Engineer: How does a minibinder grip a site made largely of loops, where nonpolar side chains sit among backbone groups that need hydrogen-bond partners? The target is thioredoxin from Haloplanus.

Target sequence: MTVRLLDFYADWCGPCDAQEPILEELVADYGNVEFEKIDVEQDQDTANAYQVQSLPTVVVENDDGVVEQFVGVTQRPAIEDALERAGV

Starting binder, 70 residues: SPNMSDEEIIEYALEVFKHFGVLPNIFYEIVEEMAEHGLGTKDLLEKTEEMVENVPDLPLEFYDKFLKSR

Here is the predicted structure of the unmutated complex.
Amino acid sequence: MTVRLLDFYADWCGPCDAQEPILEELVADYGNVEFEKIDVEQDQDTANAYQVQSLPTVVVENDDGVVEQFVGVTQRPAIEDALERAGV
Amino acid sequence: SPNMSDEEIIEYALEVFKHFGVLPNIFYEIVEEMAEHGLGTKDLLEKTEEMVENVPDLPLEFYDKFLKSR
Repeated sequence: MTVRLLDFYADWCGPCDAQEPILEELVADYGNVEFEKIDVEQDQDTANAYQVQSLPTVVVENDDGVVEQFVGVTQRPAIEDALERAGV
Repeated sequence: SPNMSDEEIIEYALEVFKHFGVLPNIFYEIVEEMAEHGLGTKDLLEKTEEMVENVPDLPLEFYDKFLKSR
């Protein structure tokens, strides 16, 4: 089971600055999660495919699909719960 | 009071909404939805200025650019 975490962001997004350090801590502790940062200005197709409407947006998914989609600055406990449900 | 054109109001509002993390295509959908409910650029400007007043972290460059036009 491959678990992925997608971080949708843009340089113009003020709240994205608050999300970044939270995700960096998770990356350091979860070596078995595929972490991807997606700049919506450079990859509009992926943002559209996940129906991202506002930033930051964090998606946790596995081989079966999206487990959870978080809109807005999301704290570590909620993301960890989604990672565990995805099969981390 | 300033006589901003509709285009100037929309451009200003777009930059504020982007700062709050709203994607540009979603911003334009919001504008269209407002118009369908009888709201115009004057209403959009009022909402936008309300957002600016409640955001202490809005970049000074952005603030100066739009407020100096008054």

Analyst: The starting design makes backbone hydrogen bonds from its His19, Gly21 and Leu23 to target Gly14, Leu55 and Gln53, respectively, and rests side chains against target Trp12 and Gln53. All structures and binding outcomes here are predicted, not measured.

Engineer: What comes of the first step, p.Leu23His with p.Pro24Trp?

Analyst: Binder Leu23, in a loop, lies along target Val52, Gln53, Ser54 and Leu55, while Pro24 in helix 2 meets target Trp12. The variant is a poorer predicted binder. No reliable bound arrangement emerges, possibly because histidine is too polar or tryptophan too bulky.

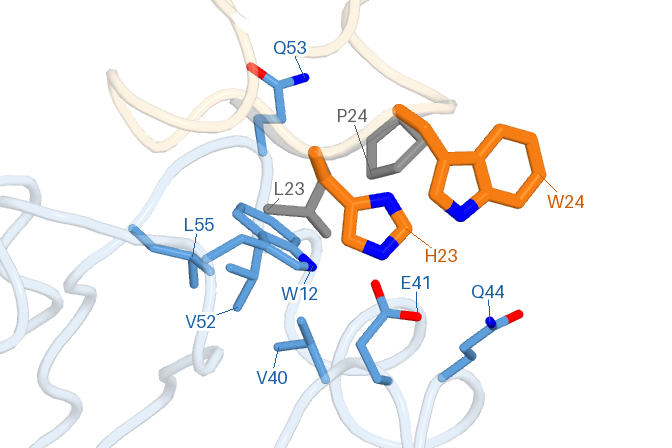
Edits p.Leu23His and p.Pro24Trp overlaid on the earlier pose, with old side chains gray, new ones orange and target residues, including Trp12 and Gln53, blue. The close-ups each come from a single predicted structure, whose polar contacts are dashed; only those that persist from model to model count as bonds in the text.

Engineer: And p.Leu14Lys, in helix 1?

Analyst: Binder Leu14 has no consistent target contact. The edit is expected to reduce affinity. The binder's placement becomes uncertain, perhaps because a charge disturbs its own helix packing.

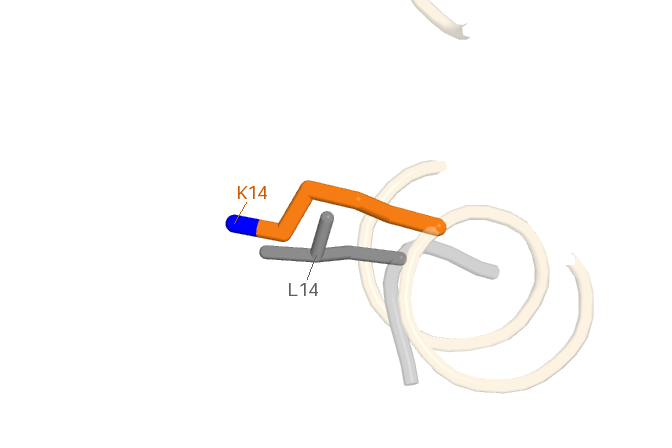
Edit p.Leu14Lys, with no target residue close enough to draw.

Engineer: What about p.Phe20Leu with p.Leu23Gln?

Analyst: Binder Phe20, in helix 1, grazes target Leu55, and binder Leu23 covers target Val52 through Leu55. The pair is computed to be unfavorable. The complex is poorly defined, and lost nonpolar surface at either position could be responsible.

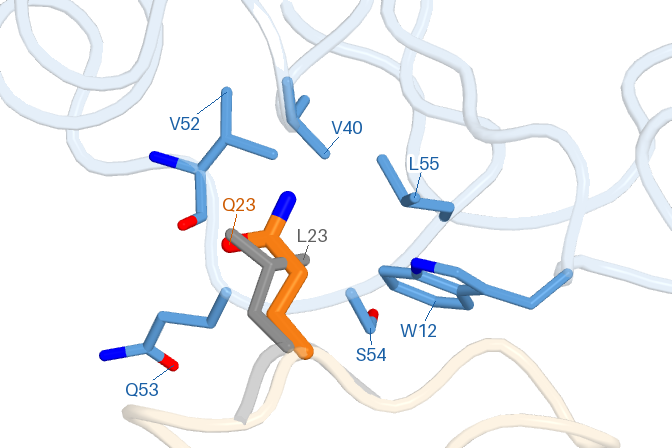
Edit p.Leu23Gln overlaid on the earlier pose, near target Trp12, Val40 and Val52 through Leu55.

Engineer: What does p.Leu23Ala do alone?

Analyst: It shortens the side chain lying along that same target loop, giving what is expected to be a weaker binder. No dependable docking remains. Alanine can still make backbone hydrogen bonds, so the leucine side chain itself probably matters.

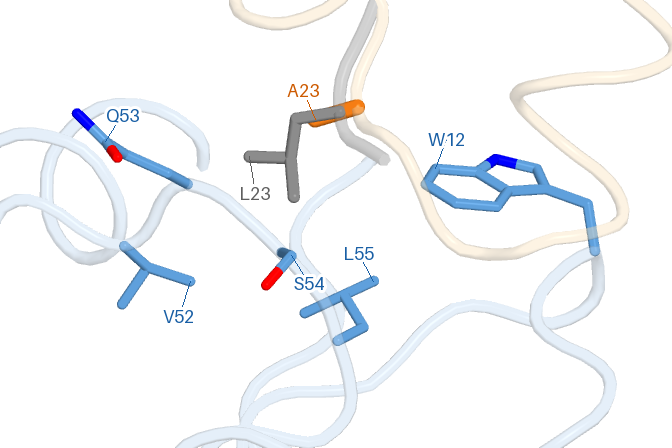
Edit p.Leu23Ala overlaid on the earlier pose, beside target Trp12 and Val52 through Leu55.

Engineer: How do p.Val52Lys and p.Lys65Glu fare together?

Analyst: The binder's own Val52, in helix 3, and Lys65, in helix 4, make no lasting target contact. The variant is a far better predicted binder and becomes the baseline. Neither new residue engages the target, but binder Leu58 now meets target Val71, and binder Leu60 meets target Gln53 and Ser54. The altered charges may reposition this part of the binder, though neither edit can be credited separately.

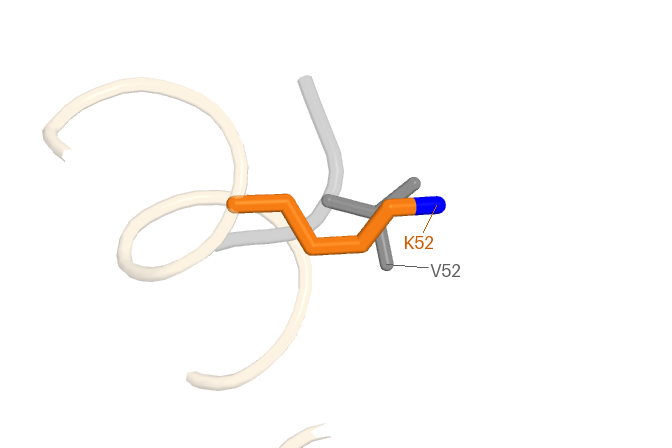
Edit p.Val52Lys, with no target residue within drawing range.

Engineer: From that baseline, what about p.His19Asn with p.Leu23Phe?

Analyst: Binder His19, in helix 1, bonds to the backbone of target Gly14, and binder Leu23 sits against the target's Gln53 loop. The pair is expected to reduce affinity sharply. The binder has no clear placement. The ring may fit badly, though asparagine could contribute too.

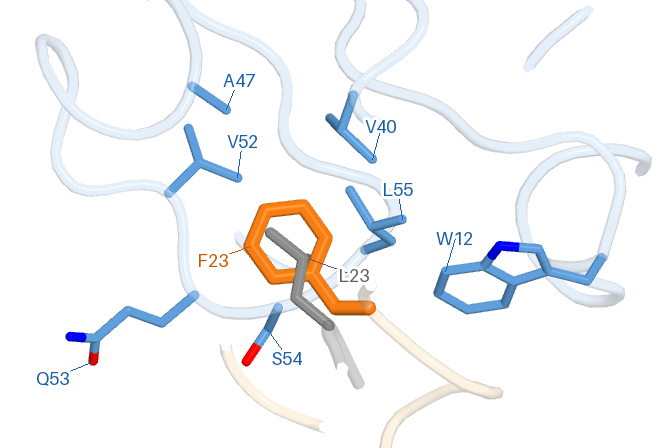
Edit p.Leu23Phe among target residues including Trp12, Val40, Val52 and Leu55.

Engineer: And p.Val22Phe with p.Leu23Phe?

Analyst: Binder Val22 brushes target Trp12, Gln53 and Ser54 from the loop it shares with Leu23. This is a much poorer predicted binder. It yields no convincing complex, and adjacent rings plausibly crowd a loop that must approach the target backbone closely.

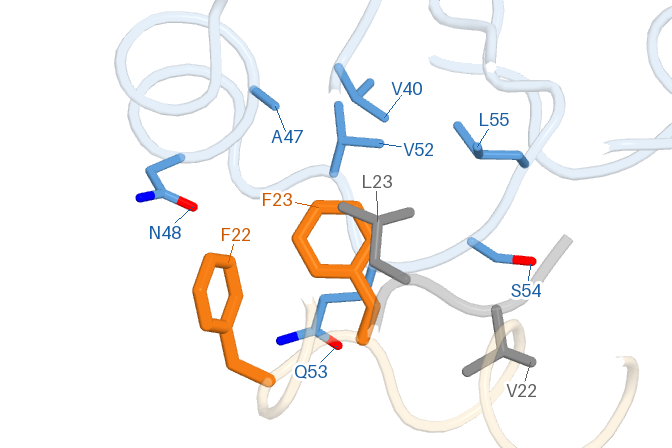
Edits p.Val22Phe and p.Leu23Phe near target Val40 and Val52 through Leu55.

Engineer: What happens with p.Leu58Phe?

Analyst: Binder Leu58 rests on target Val71 from a loop. The edit is computed to be strongly unfavorable. Phenylalanine reaches both Val71 and Gly72 of the target, so the contacts do not explain the loss.

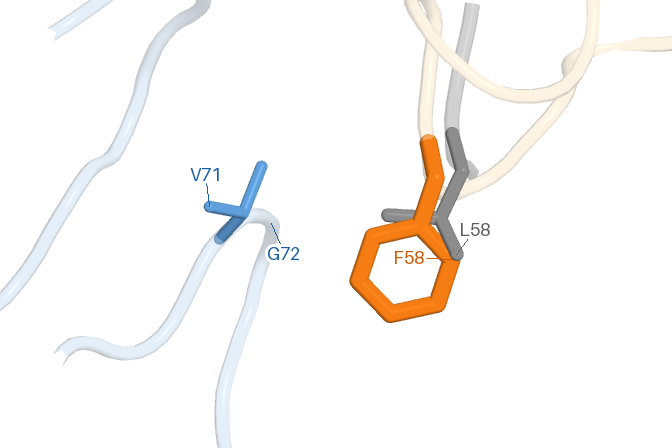
Edit p.Leu58Phe beside target Val71 and Gly72.

Engineer: And p.Ile26Met, in helix 2?

Analyst: Binder Ile26 leans on target Gln53. The variant is expected to be a much weaker binder. Methionine keeps that contact, so the cost may lie in exchanging a compact, branched side chain for a flexible one.

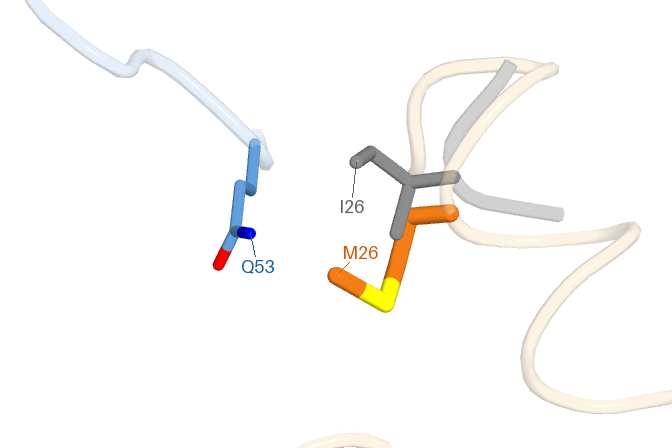
Edit p.Ile26Met beside target Gln53.

Engineer: What about p.Leu23Asn with p.Pro24Ala?

Analyst: The original residues cover target Val52 through Leu55 and target Trp12, respectively. This step is expected to reduce affinity greatly. The binding geometry is unresolved. Asparagine probably sacrifices nonpolar packing, and removing proline may loosen the start of helix 2.

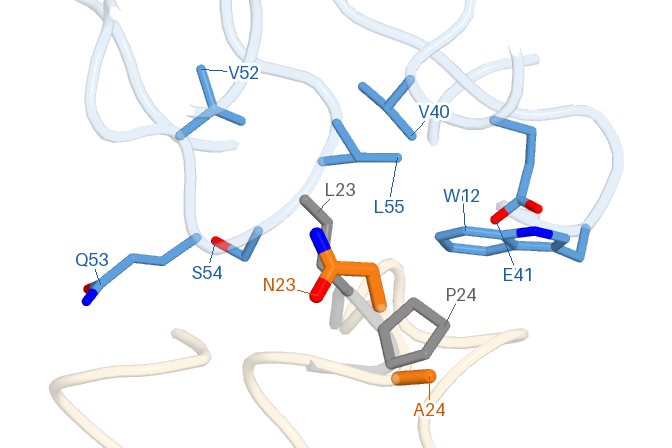
Edits p.Leu23Asn and p.Pro24Ala overlaid on the earlier pose, near target Trp12, Val40 and Gln53.

Engineer: How does p.Phe20Tyr fare?

Analyst: In the baseline, binder Phe20 lightly touches target Pro15 and Leu55. The edit gives a far poorer predicted binder. Tyrosine makes the same faint contacts, which leaves the cause unclear, although its hydroxyl may be costly in nonpolar surroundings.

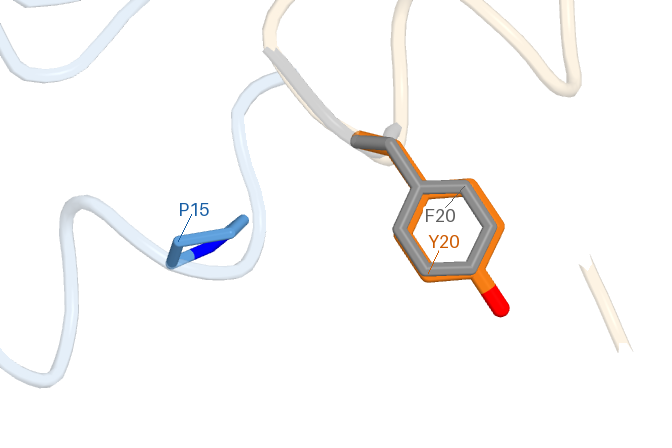
Edit p.Phe20Tyr beside target Pro15.

Engineer: And p.Val22Asn with p.Ile26Thr?

Analyst: Binder Val22 skims target Trp12, Gln53 and Ser54, while binder Ile26 presses on that same glutamine. The combination is computed to be highly unfavorable. No trustworthy docking results, suggesting that this patch tolerates added polarity poorly at one or both positions.

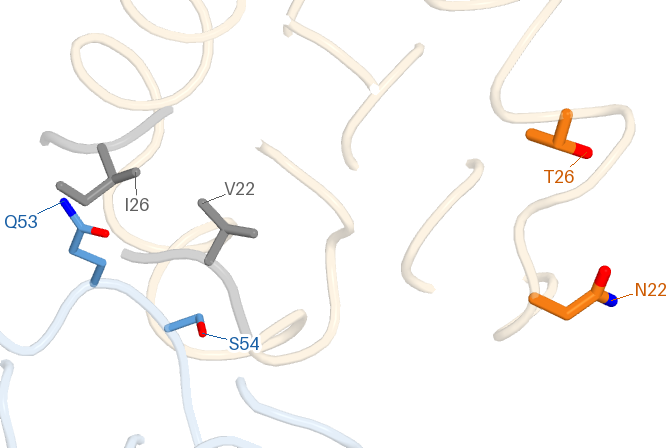
Edits p.Val22Asn and p.Ile26Thr overlaid on the earlier pose, by target Gln53 and Ser54.

Engineer: What does p.Asp57Ala do?

Analyst: Binder Asp57, in a loop, just reaches target Gly72. The edit is expected to enhance affinity and joins the baseline. Alanine's contact is equally marginal. Removing a carboxylate may lower the cost of shedding water at the interface edge.

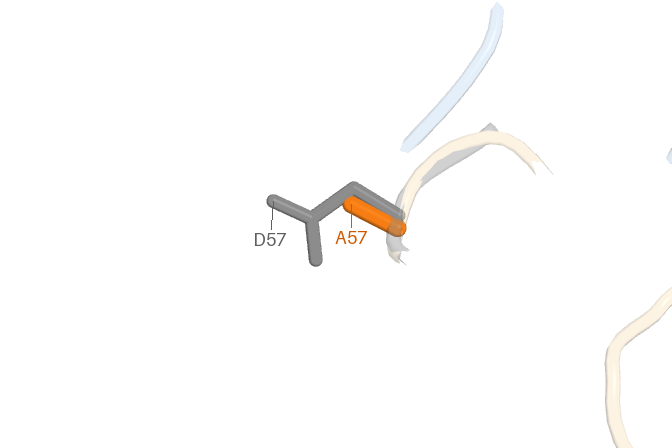
Edit p.Asp57Ala, with no target residue near enough to show.

Engineer: With that alanine in place, what about p.Leu58Phe?

Analyst: Binder Leu58 still lies against target Val71. The variant is expected to be a far weaker binder. The ring only grazes that valine, so it may fit less well than leucine in this setting.

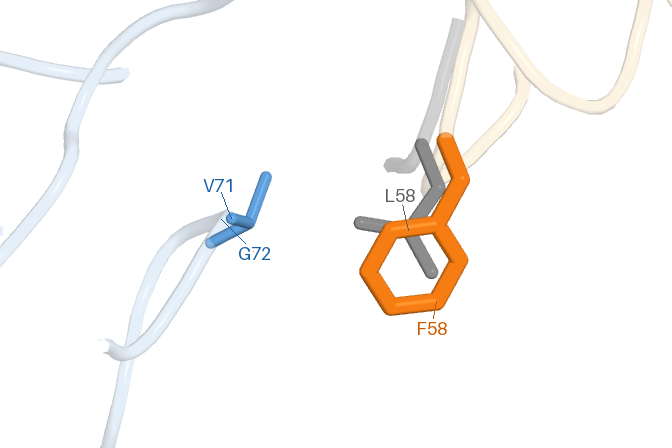
Edit p.Leu58Phe near target Val71 and Gly72.

Engineer: And p.Lys18Leu, in helix 1?

Analyst: Binder Lys18 lies against target Trp12. The edit is computed to be very unfavorable. Leucine retains the contact, but lysine's long chain and positive charge may suit the aromatic ring better.

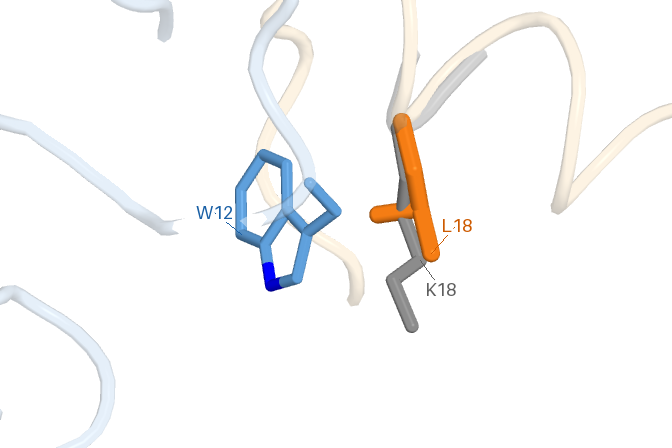
Edit p.Lys18Leu beside target Trp12.

Engineer: What about p.Lys47Leu with p.Leu58Phe?

Analyst: Binder Lys47, in helix 3, has no persistent target contact, and binder Leu58 meets target Val71. The variant is a better predicted binder, and both edits are kept. Leu47 does not engage the target, and Phe58 only brushes target Val71. Since p.Leu58Phe alone is strongly unfavorable on the same baseline, p.Lys47Leu makes the difference, perhaps through packing within the binder. Its effect without Phe58 is unknown.

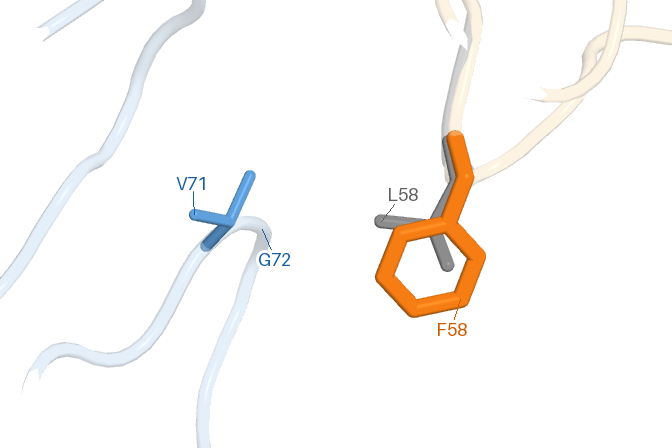
Edit p.Leu58Phe with target Val71 and Gly72.

Engineer: Which design is best overall?

Analyst: That one, a far better predicted binder than the start, with a confidently modelled interface. It carries p.Lys47Leu, p.Val52Lys, p.Asp57Ala, p.Leu58Phe and p.Lys65Glu.

Final sequence: SPNMSDEEIIEYALEVFKHFGVLPNIFYEIVEEMAEHGLGTKDLLELTEEMKENVPAFPLEFYDEFLKSR

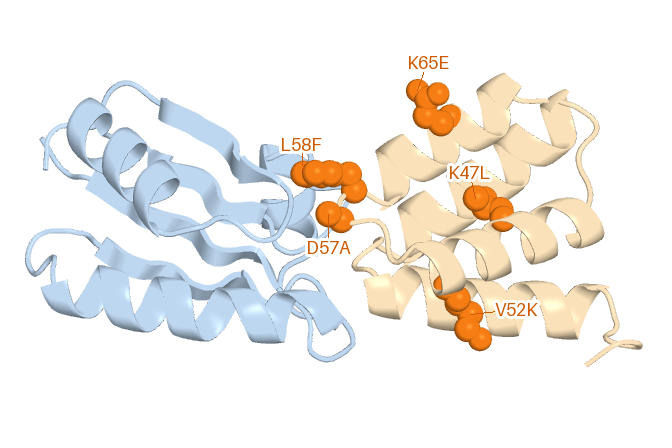
The whole final complex, with the target pale blue, the binder pale orange and side chains that differ from the start as orange spheres.

Engineer: So what does this target want from a binder?

Analyst: The predictions favor keeping the backbone hydrogen bonds from binder His19, Gly21 and Leu23 to target Gly14, Leu55 and Gln53. They favor leucine's mid-sized nonpolar side chain at binder position 23, covering target Val40 and Val52 through Leu55. Target Trp12 is best served by the binder's long, charged Lys18 and rigid Pro24. Branched, nonpolar binder residues complete the interface, with Ile26 on target Gln53 and Leu60 on target Gln53 and Ser54.

On the binder, they disfavor lysine at 14, leucine at 18, tyrosine at 20, methionine at 26, and phenylalanine at 58 unless Leu47 accompanies it. Every variant replacing Val22, Leu23 or Pro24 also fares worse, though only p.Leu23Ala isolates one position. The predicted gains come from preserving this central patch while adjusting residues at its edge and away from the target.